A single tryptophan, held out on a loop, is the most distinctive feature of the site in this lesson. It belongs to a plant cysteine proteinase inhibitor, one of the small proteins that block cysteine proteases. Around it lie a lysine, an arginine, a run of small and greasy loop residues, and part of the flexible start of the chain.

Target sequence: MTGAISPGRKVGGRSEVKDVESNKDVQELGRFAVQEYNCQLQENHTTKEELLSFSKVVEAQRQVVAGLKYYMRVVTTVSHAEPEGHGKRVYDAVVVVKPWLGSRVLVSFEPVKGCKLRFA

Starting binder sequence: NDEDDEENNGLSLAERIFKRKMKRFLIRLYRIIRRRIIRKYGGPKSIRAMILIEILETIMATMMLALQ

Modelled complex:
């Protein structure tokens, strides 16, 4: 009865979104996630930050909460010139969509690393 | 390309129109129910309003997913 009421109460499990690369709605959500991340970097800009260019979403899962929660693997590239490197960056993005409100909220945007580099 | 397409366009078109109309109807219903919840429980930030709106939005998400 008492208890913290958290947005995003789960109703079902996560399910795969099929044909992600041709799913225009999912690709637009990935683009939104990158745009929102870049905006957050610019608002807090006190040092050089690497802005990202959206490339595509390669995998996605969807879950019913108090909205539709998308877990997306987003491929990006670094927007500005740096020493020659791969330029490719992969992120896991979580976005909650509520079409009845026209709302999209970026919940998290975290890099995906080939190895677990957790060194301080 | 002519055989694998949804050649029963009448059904596909009717289904698309139904889904679009149903989505719009559900959004109108959502607005009505949300407003009444907010009026009854003293604002959108009351604990009871927030719980009921969360349940309402879970139902909306389920229905929107079914209509995709």
């Amino acid at each position: 009865m008492t208890g913290a009421i958290s947005p995003g109460r789960k109703v079902g499990g996560r399910s795969e979104v099929k044909d992600v690369e041709s799913n225009k709605d999912v690709q637009e959500l990935g683009r939104f996630a990158v745009q929102e991340y870049n905006c957050q970097l610019q608002e807090n800009h006190t040092t050089k930050e690497e802005l990202l260019s959206f490339s595509k979403v390669v995998e996605a899962q969807r879950q019913v909460v108090a909205g539709l929660k998308y877990y997306m693997r987003v491929v990006t590239t670094v927007s500005h010139a740096e020493p020659e490197g791969h330029g490719k960056r992969v992120y896991d993005a979580v976005v909650v969509v509520k079409p009845w409100l026209g709302s999209r909220v970026l919940v998290s945007f975290e890099p995906v690393k080939g190895c677990k580099l957790r060194f301080a | 390309n002519d055989e694998d397409d949804e050649e029963n366009n009448g059904l596909s078109l009717a289904e698309r129109i139904f889904k679009r109309k149903m989505k719009r109807f559900l959004i109108r219903l959502y607005r009505i129910i949300r407003r009444r919840i907010i009026r009854k429980y003293g604002g959108p930030k009351s604990i009871r309003a927030m719980i009921l709106i969360e349940i309402l939005e879970t139902i909306m998400a389920t229905m929107m997913l079914a209509l995709q």

The tryptophan is Trp100 of the target. Its neighbors there include Lys98, Leu101, Arg62, the loop from Val65 to Gly67, and Ile5 and Val11 near the start of the chain. The binder is a small protein of 68 residues that meets this surface with two helices. Its first helix brings Ile27 and Tyr30 to Trp100. Its second brings Glu57, Met60, Ala61 and Met64 to the same tryptophan, with Thr58 and Leu65 reaching toward the neighboring strands and loops.

Each step below changes one or more binder residues in the best design so far. The structures are models, and whether a change strengthens or weakens binding is likewise a computed forecast that no experiment has checked.

The first step makes three changes: phenylalanine in place of Tyr30, aspartate in place of Glu54, and phenylalanine in place of Glu57. Tyr30, on helix 1, packs against target Trp100 and Leu101. Glu54, on helix 2, only grazes the loops around Pro7 and Ala66. Glu57, also on helix 2, lies against Ala66, Lys98 and Trp100, forming a salt bridge with the lysine and a hydrogen bond with the tryptophan. The trio ranks far worse in predicted binding, so the starting design stays the best. The model no longer places the binder reliably, so there are no new contacts to read. Losing the negative charge opposite Lys98 may contribute, but the three effects cannot be separated.

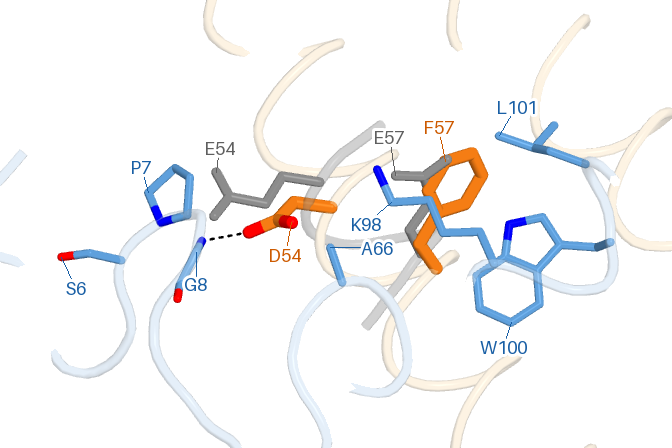
Phenylalanine in place of Glu57 and aspartate in place of Glu54, with the old side chains in gray, the new in orange and target residues in blue, among them Lys98, Trp100 and Ala66. Only one of the repeated predictions is pictured each time, with dashes for its possible hydrogen bonds; the text follows the consensus of the predictions, so the two can differ.

The next step puts methionine in place of Glu57, alanine in place of Met60 and phenylalanine in place of Leu65, all on helix 2. Glu57 has the contacts just described, Met60 packs on target Trp100, and Leu65 rests on target Arg62. Computed binding goes down sharply, and the best design so far is unchanged. Again the predicted complex is too uncertain to show what the new residues touch. Methionine is greasy but uncharged, so it cannot replace the salt bridge; how much the other two changes matter is unknown.

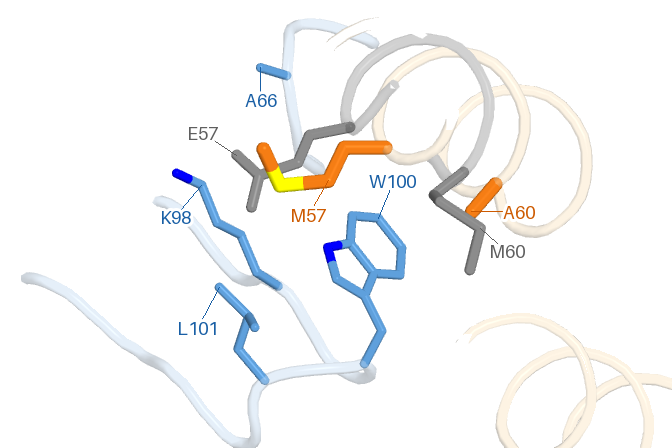
Methionine in place of Glu57 and alanine in place of Met60, near target Ala66, Lys98, Trp100 and Leu101.

Three changes come together once more: threonine in place of Ile27, glycine in place of Glu57, and phenylalanine in place of Leu65. Ile27, on helix 1, packs on target Trp100; the other two hold their places by Lys98 and Arg62. The combination is predicted to be severely damaging and is set aside. No dependable arrangement of the complex emerges. Glycine has no side chain to offer Lys98, which may be part of the reason, though the trio hides each change's share.

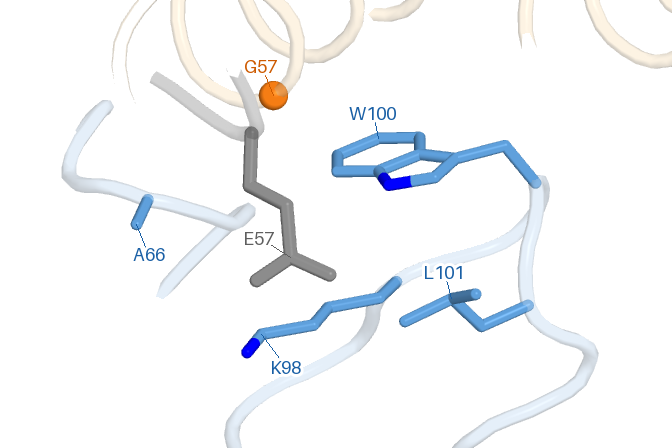
Glycine in place of Glu57, near target Ala66, Lys98, Trp100 and Leu101.

Now a single change: tyrosine in place of Leu65, near the end of helix 2, where the leucine packs on target Arg62. By the score, this variant is inferior to the best design so far in predicted binding, and it is not kept. Yet the tyrosine gains contacts in the model, with a hydrogen bond to target Ser15 and packing on Arg62, Val64 and Leu68, while binder Gln68 now also packs on Arg62. The contacts do not explain the loss.

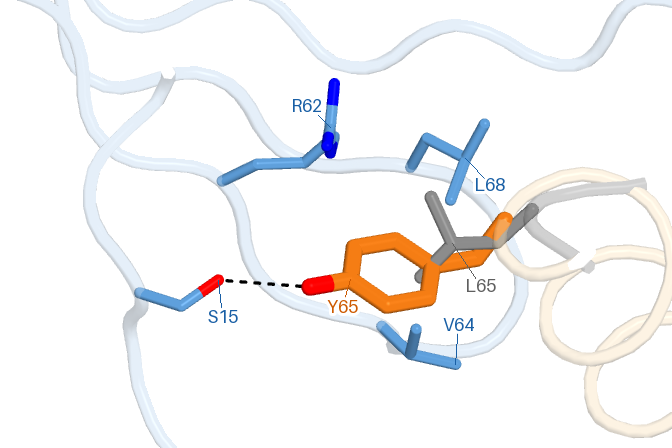
Tyrosine in place of Leu65, with target Ser15, Arg62, Val64 and Leu68.

Next comes isoleucine in place of Thr58, in the middle of helix 2. The threonine packs on target Val11, and its side chain hydrogen-bonds to the backbone of target Val65. The change is predicted to be advantageous, and it becomes part of the best design so far. Isoleucine gives up that hydrogen bond and packs on target Ala66. A likely reason is that a larger, fully greasy side chain suits these nonpolar neighbors.

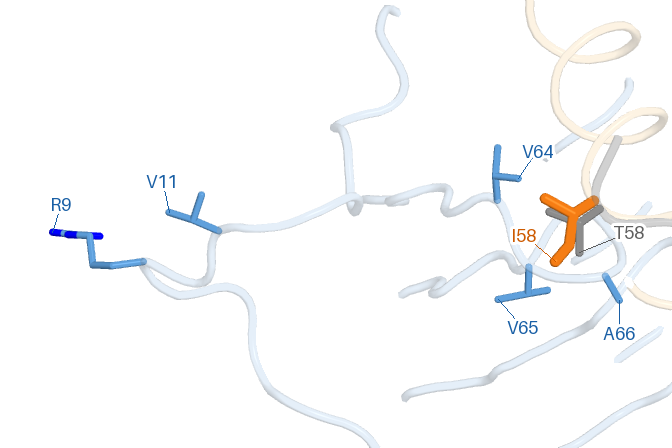
Isoleucine in place of Thr58, near target Val11, Val64, Val65 and Ala66.

With Ile58 in place, the following step tests lysine in place of Glu57 by itself. The glutamate still packs on target Ala66, Lys98 and Trp100, with its salt bridge and hydrogen bond intact. The swap is expected to hurt binding badly, and Glu57 stays. The model finds no trustworthy placement for the variant. Here the chemistry is plain: a positive side chain facing positive Lys98 should repel it where the glutamate attracts it.

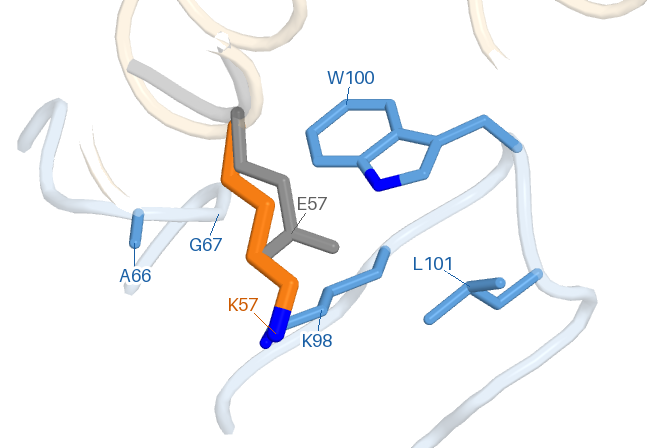
Lysine in place of Glu57, laid onto the earlier design's pose, near target Ala66, Lys98 and Trp100.

Arginine in place of Ala61 is the next change. This alanine sits on helix 2, close against target Gly67, Leu68 and Trp100. Predicted binding falls steeply, so the alanine remains. The computed complex loses its definition, leaving no new contacts to describe. Size is the probable problem, since a long, charged side chain must fit where only a methyl group sat.

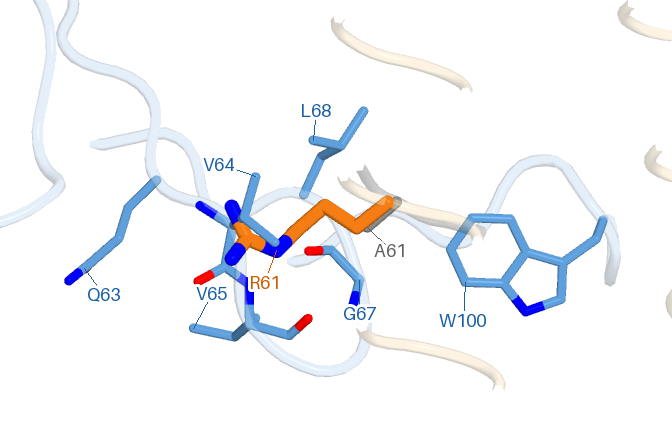
Arginine in place of Ala61, laid onto the earlier design's pose, near target Gly67, Leu68 and Trp100.

Another step combines asparagine in place of Glu7, in the loop before helix 1, threonine in place of Ile27, and arginine in place of Ile47, at the start of helix 2. Of the old residues, only Ile27 has a steady target contact, with Trp100. The trio ranks better in predicted binding, and all three changes are carried forward. Thr27 still packs on Trp100, while Asn7 and Arg47 touch nothing on the target steadily. The contacts do not show where the gain comes from, and no single change can claim it.

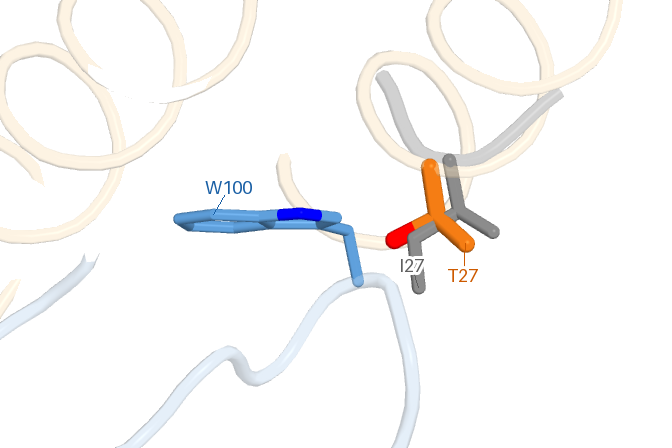
Threonine in place of Ile27, with the old binder laid onto the new pose, beside target Trp100.

From this new best design, the next step places glutamate at Thr27, glutamine at Ile55 and tyrosine at Glu57. Thr27 packs on target Trp100, Ile55 on helix 2 packs on target Ile5, and Glu57 keeps its contacts with Ala66, Lys98 and Trp100. Together the changes are far inferior by the score for predicted binding, and none is kept. This time the contacts can be read. Glu27 stays on Trp100, Gln55 loses Ile5, and Tyr57 packs on Ala66, Lys98, Trp100 and Leu101 but has neither the salt bridge nor the hydrogen bond. Good packing without the charge may not be enough at 57, although the other two changes could share the blame.

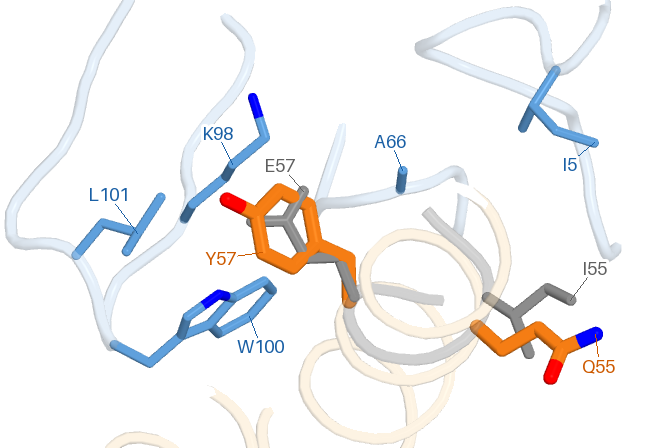
Tyrosine in place of Glu57 and glutamine in place of Ile55, near target Ile5, Ala66, Lys98 and Trp100.

Then come glycine in place of Glu6, valine in place of Ile38, and methionine in place of Thr62. Glu6, in the leading loop, and Ile38, on helix 1, have no steady target contact; Thr62, on helix 2, just reaches target Val64. Computed binding stays about level, and the best design so far stands. Met62 does pack on Val64, but that extra greasy contact brings no visible gain in this combination.

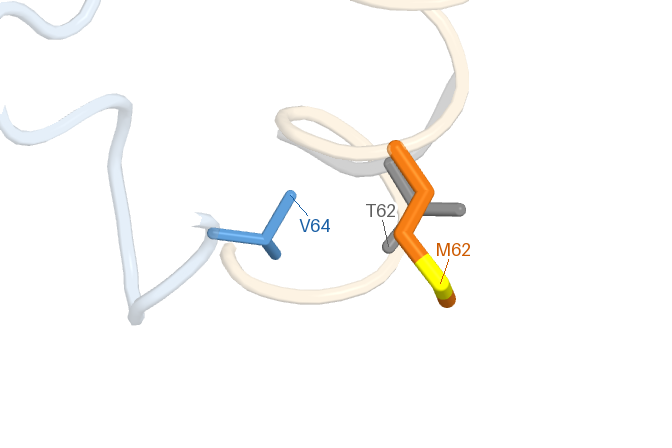
Methionine in place of Thr62, beside target Val64.

Glutamate in place of Asp5 is a small change in the leading loop, where the aspartate has no steady target contact. It is predicted to be tolerated, neither helping nor hurting noticeably, and is not adopted. The glutamate does not reach the target either, and it keeps the same negative charge.

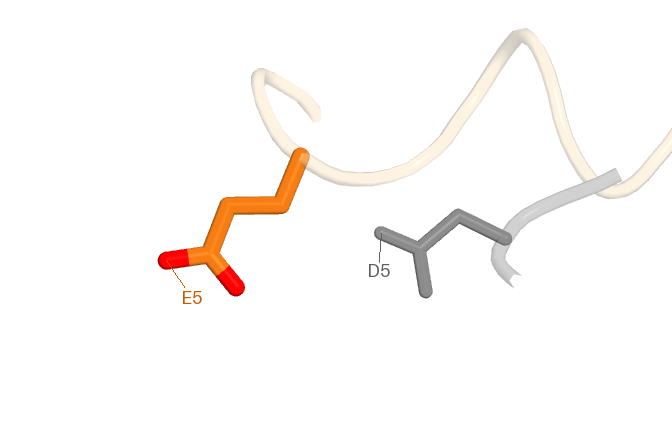
Glutamate in place of Asp5, with the old binder laid onto the new pose and no target residue close enough to draw.

One residue along, glycine in place of Glu6 is tried alone. The glutamate has no steady contact to lose. Predicted binding is essentially unchanged, and the glutamate stays. Glycine makes no steady contact either, which fits a position away from the interface.

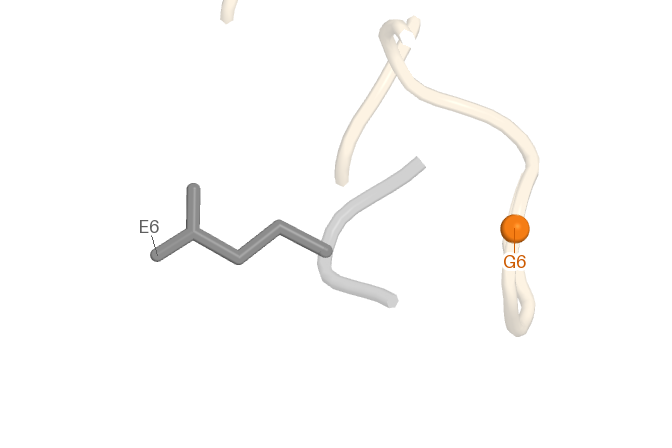
Glycine in place of Glu6, with the old binder laid onto the new pose and no target residue close enough to draw.

Proline in place of Ala14 alters helix 1 near its beginning, again without a steady target contact at stake. The variant ranks level with the best design so far in computed binding and does not replace it. Proline remains clear of the target. Proline often disturbs helices, but this prediction shows no cost to binding.

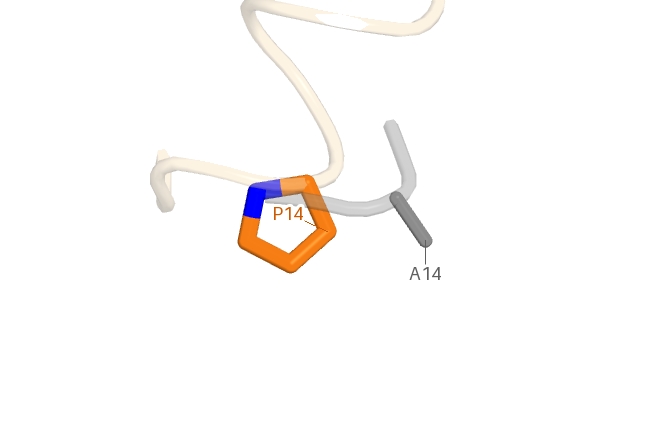
Proline in place of Ala14, with no target residue close enough to draw.

The next step returns to position 58, with threonine in place of Ile58. In the current best design, the isoleucine packs on target Val11 and Ala66. The change is expected to hurt predicted binding, and Ile58 is retained. Threonine hydrogen-bonds through its side chain to the backbone of target Val65 and packs on that residue, but it loses Val11 and Ala66. As before, greasy contact seems to be worth more here than the hydrogen bond.

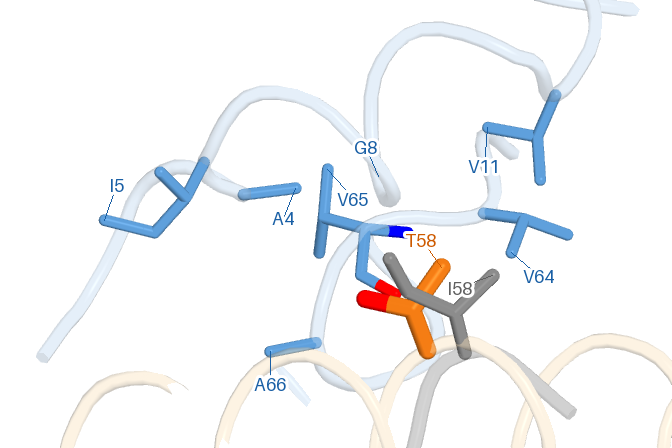
Threonine in place of Ile58, near target Val11, Val65 and Ala66.

Alanine in place of Leu52 trims a side chain on helix 2 that has no steady contact with the target. By the score, predicted binding is neither superior nor inferior, and the leucine remains. The alanine makes no target contact, so the interface itself loses nothing.

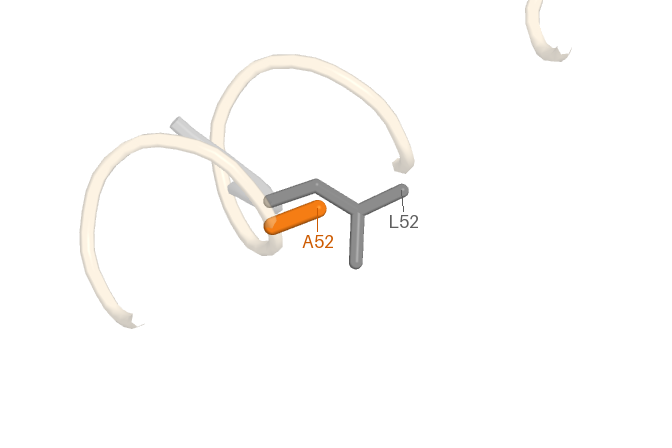
Alanine in place of Leu52, with no target residue close enough to draw.

Tyrosine in place of Ala61 tests the crowded spot on helix 2 again, where the alanine lies against target Gly67, Leu68 and Trp100. Predicted binding worsens greatly, and the alanine is kept. The modelled complex cannot be placed with confidence. Tyrosine is uncharged, unlike arginine, but also much larger than alanine, so bulk is the simplest shared explanation.

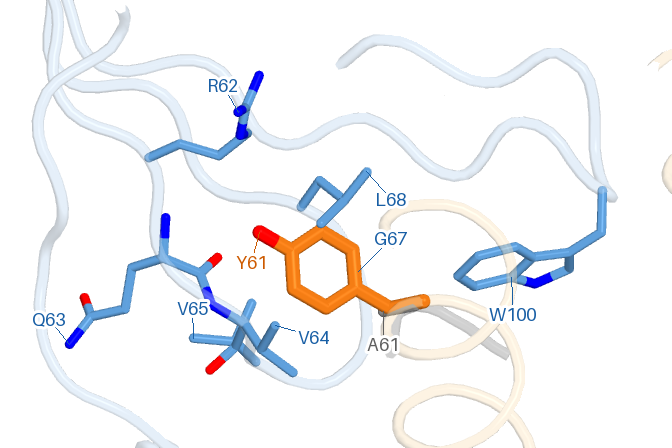
Tyrosine in place of Ala61, laid onto the earlier design's pose, near target Gly67, Leu68 and Trp100.

Arginine in place of Lys23 swaps one positive residue for another on helix 1, where the lysine has no steady target contact. The change is predicted to be neutral, and lysine stays. The arginine does not engage the target, and the charge is the same.

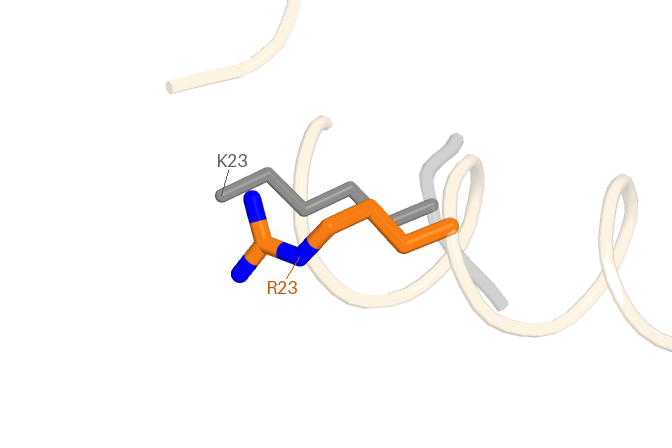
Arginine in place of Lys23, with no target residue close enough to draw.

Another trio pairs glycine in place of Glu6 and methionine in place of Thr62 with arginine in place of Lys21, on helix 1. Neither Glu6 nor Lys21 has a steady target contact, and Thr62 only brushes Val64. Computed binding holds steady, and the best design so far is kept. Met62 packs on Val64, Gly6 comes just within reach of target Ser22 and Lys24, and Arg21 touches nothing steadily. The added contacts bring no evident benefit.

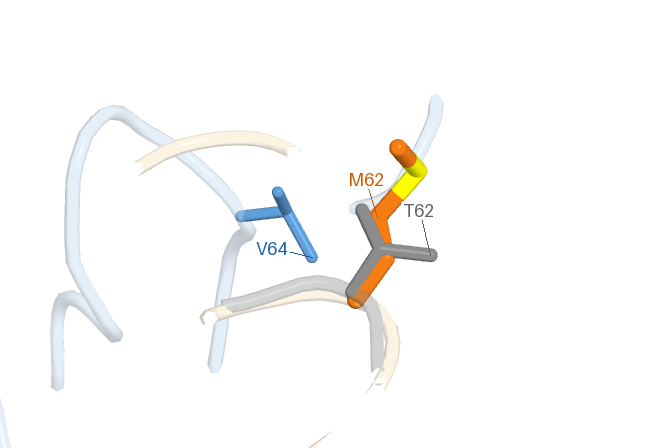
Methionine in place of Thr62, beside target Val64.

The overall best design therefore carries four changes from the start: Asn7, Thr27, Arg47 and Ile58. It ranks far better than the starting design in predicted binding, and its modelled interface is confident.

Best binder sequence: NDEDDENNNGLSLAERIFKRKMKRFLTRLYRIIRRRIIRKYGGPKSRRAMILIEILEIIMATMMLALQ

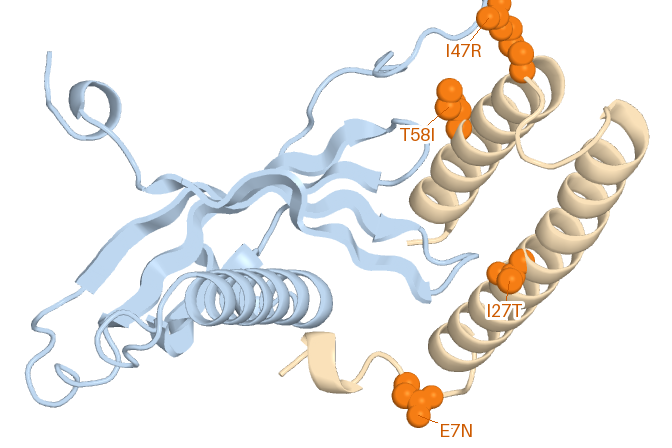
The whole final complex, with the target in pale blue, the binder in pale orange, and the side chains that differ from the start as orange spheres.

What the predictions favor, then, is a binder built around target Trp100 and Lys98. Position 57 should carry a glutamate, which pairs with Lys98 and also bonds to Trp100. All five replacements, greasy, aromatic, positive or absent, come with far worse predictions, though only lysine is tested alone. Position 61 should stay small, because both arginine and tyrosine are predicted to be severely damaging beside Gly67, Leu68 and Trp100. Position 58 favors a greasy side chain against Val11 and Ala66: isoleucine beats threonine in both directions.

At position 65, leucine is predicted to serve better than tyrosine near Arg62; phenylalanine appears only alongside losses of Glu57, so it remains unjudged. Tyr30, Met60 and Met64 supply further packing on Trp100, and Ile55 covers Ile5, but no step isolates their worth. Threonine at 27 is acceptable within a winning trio, not proven better by itself. Position 62 gains nothing clear from a larger greasy residue. Changes at 5, 6, 14, 23 and 52, away from the steady contacts, leave the prediction about level. The main things to avoid are losing the negative charge facing Lys98, crowding position 61, and assuming that more contacts always mean stronger predicted binding.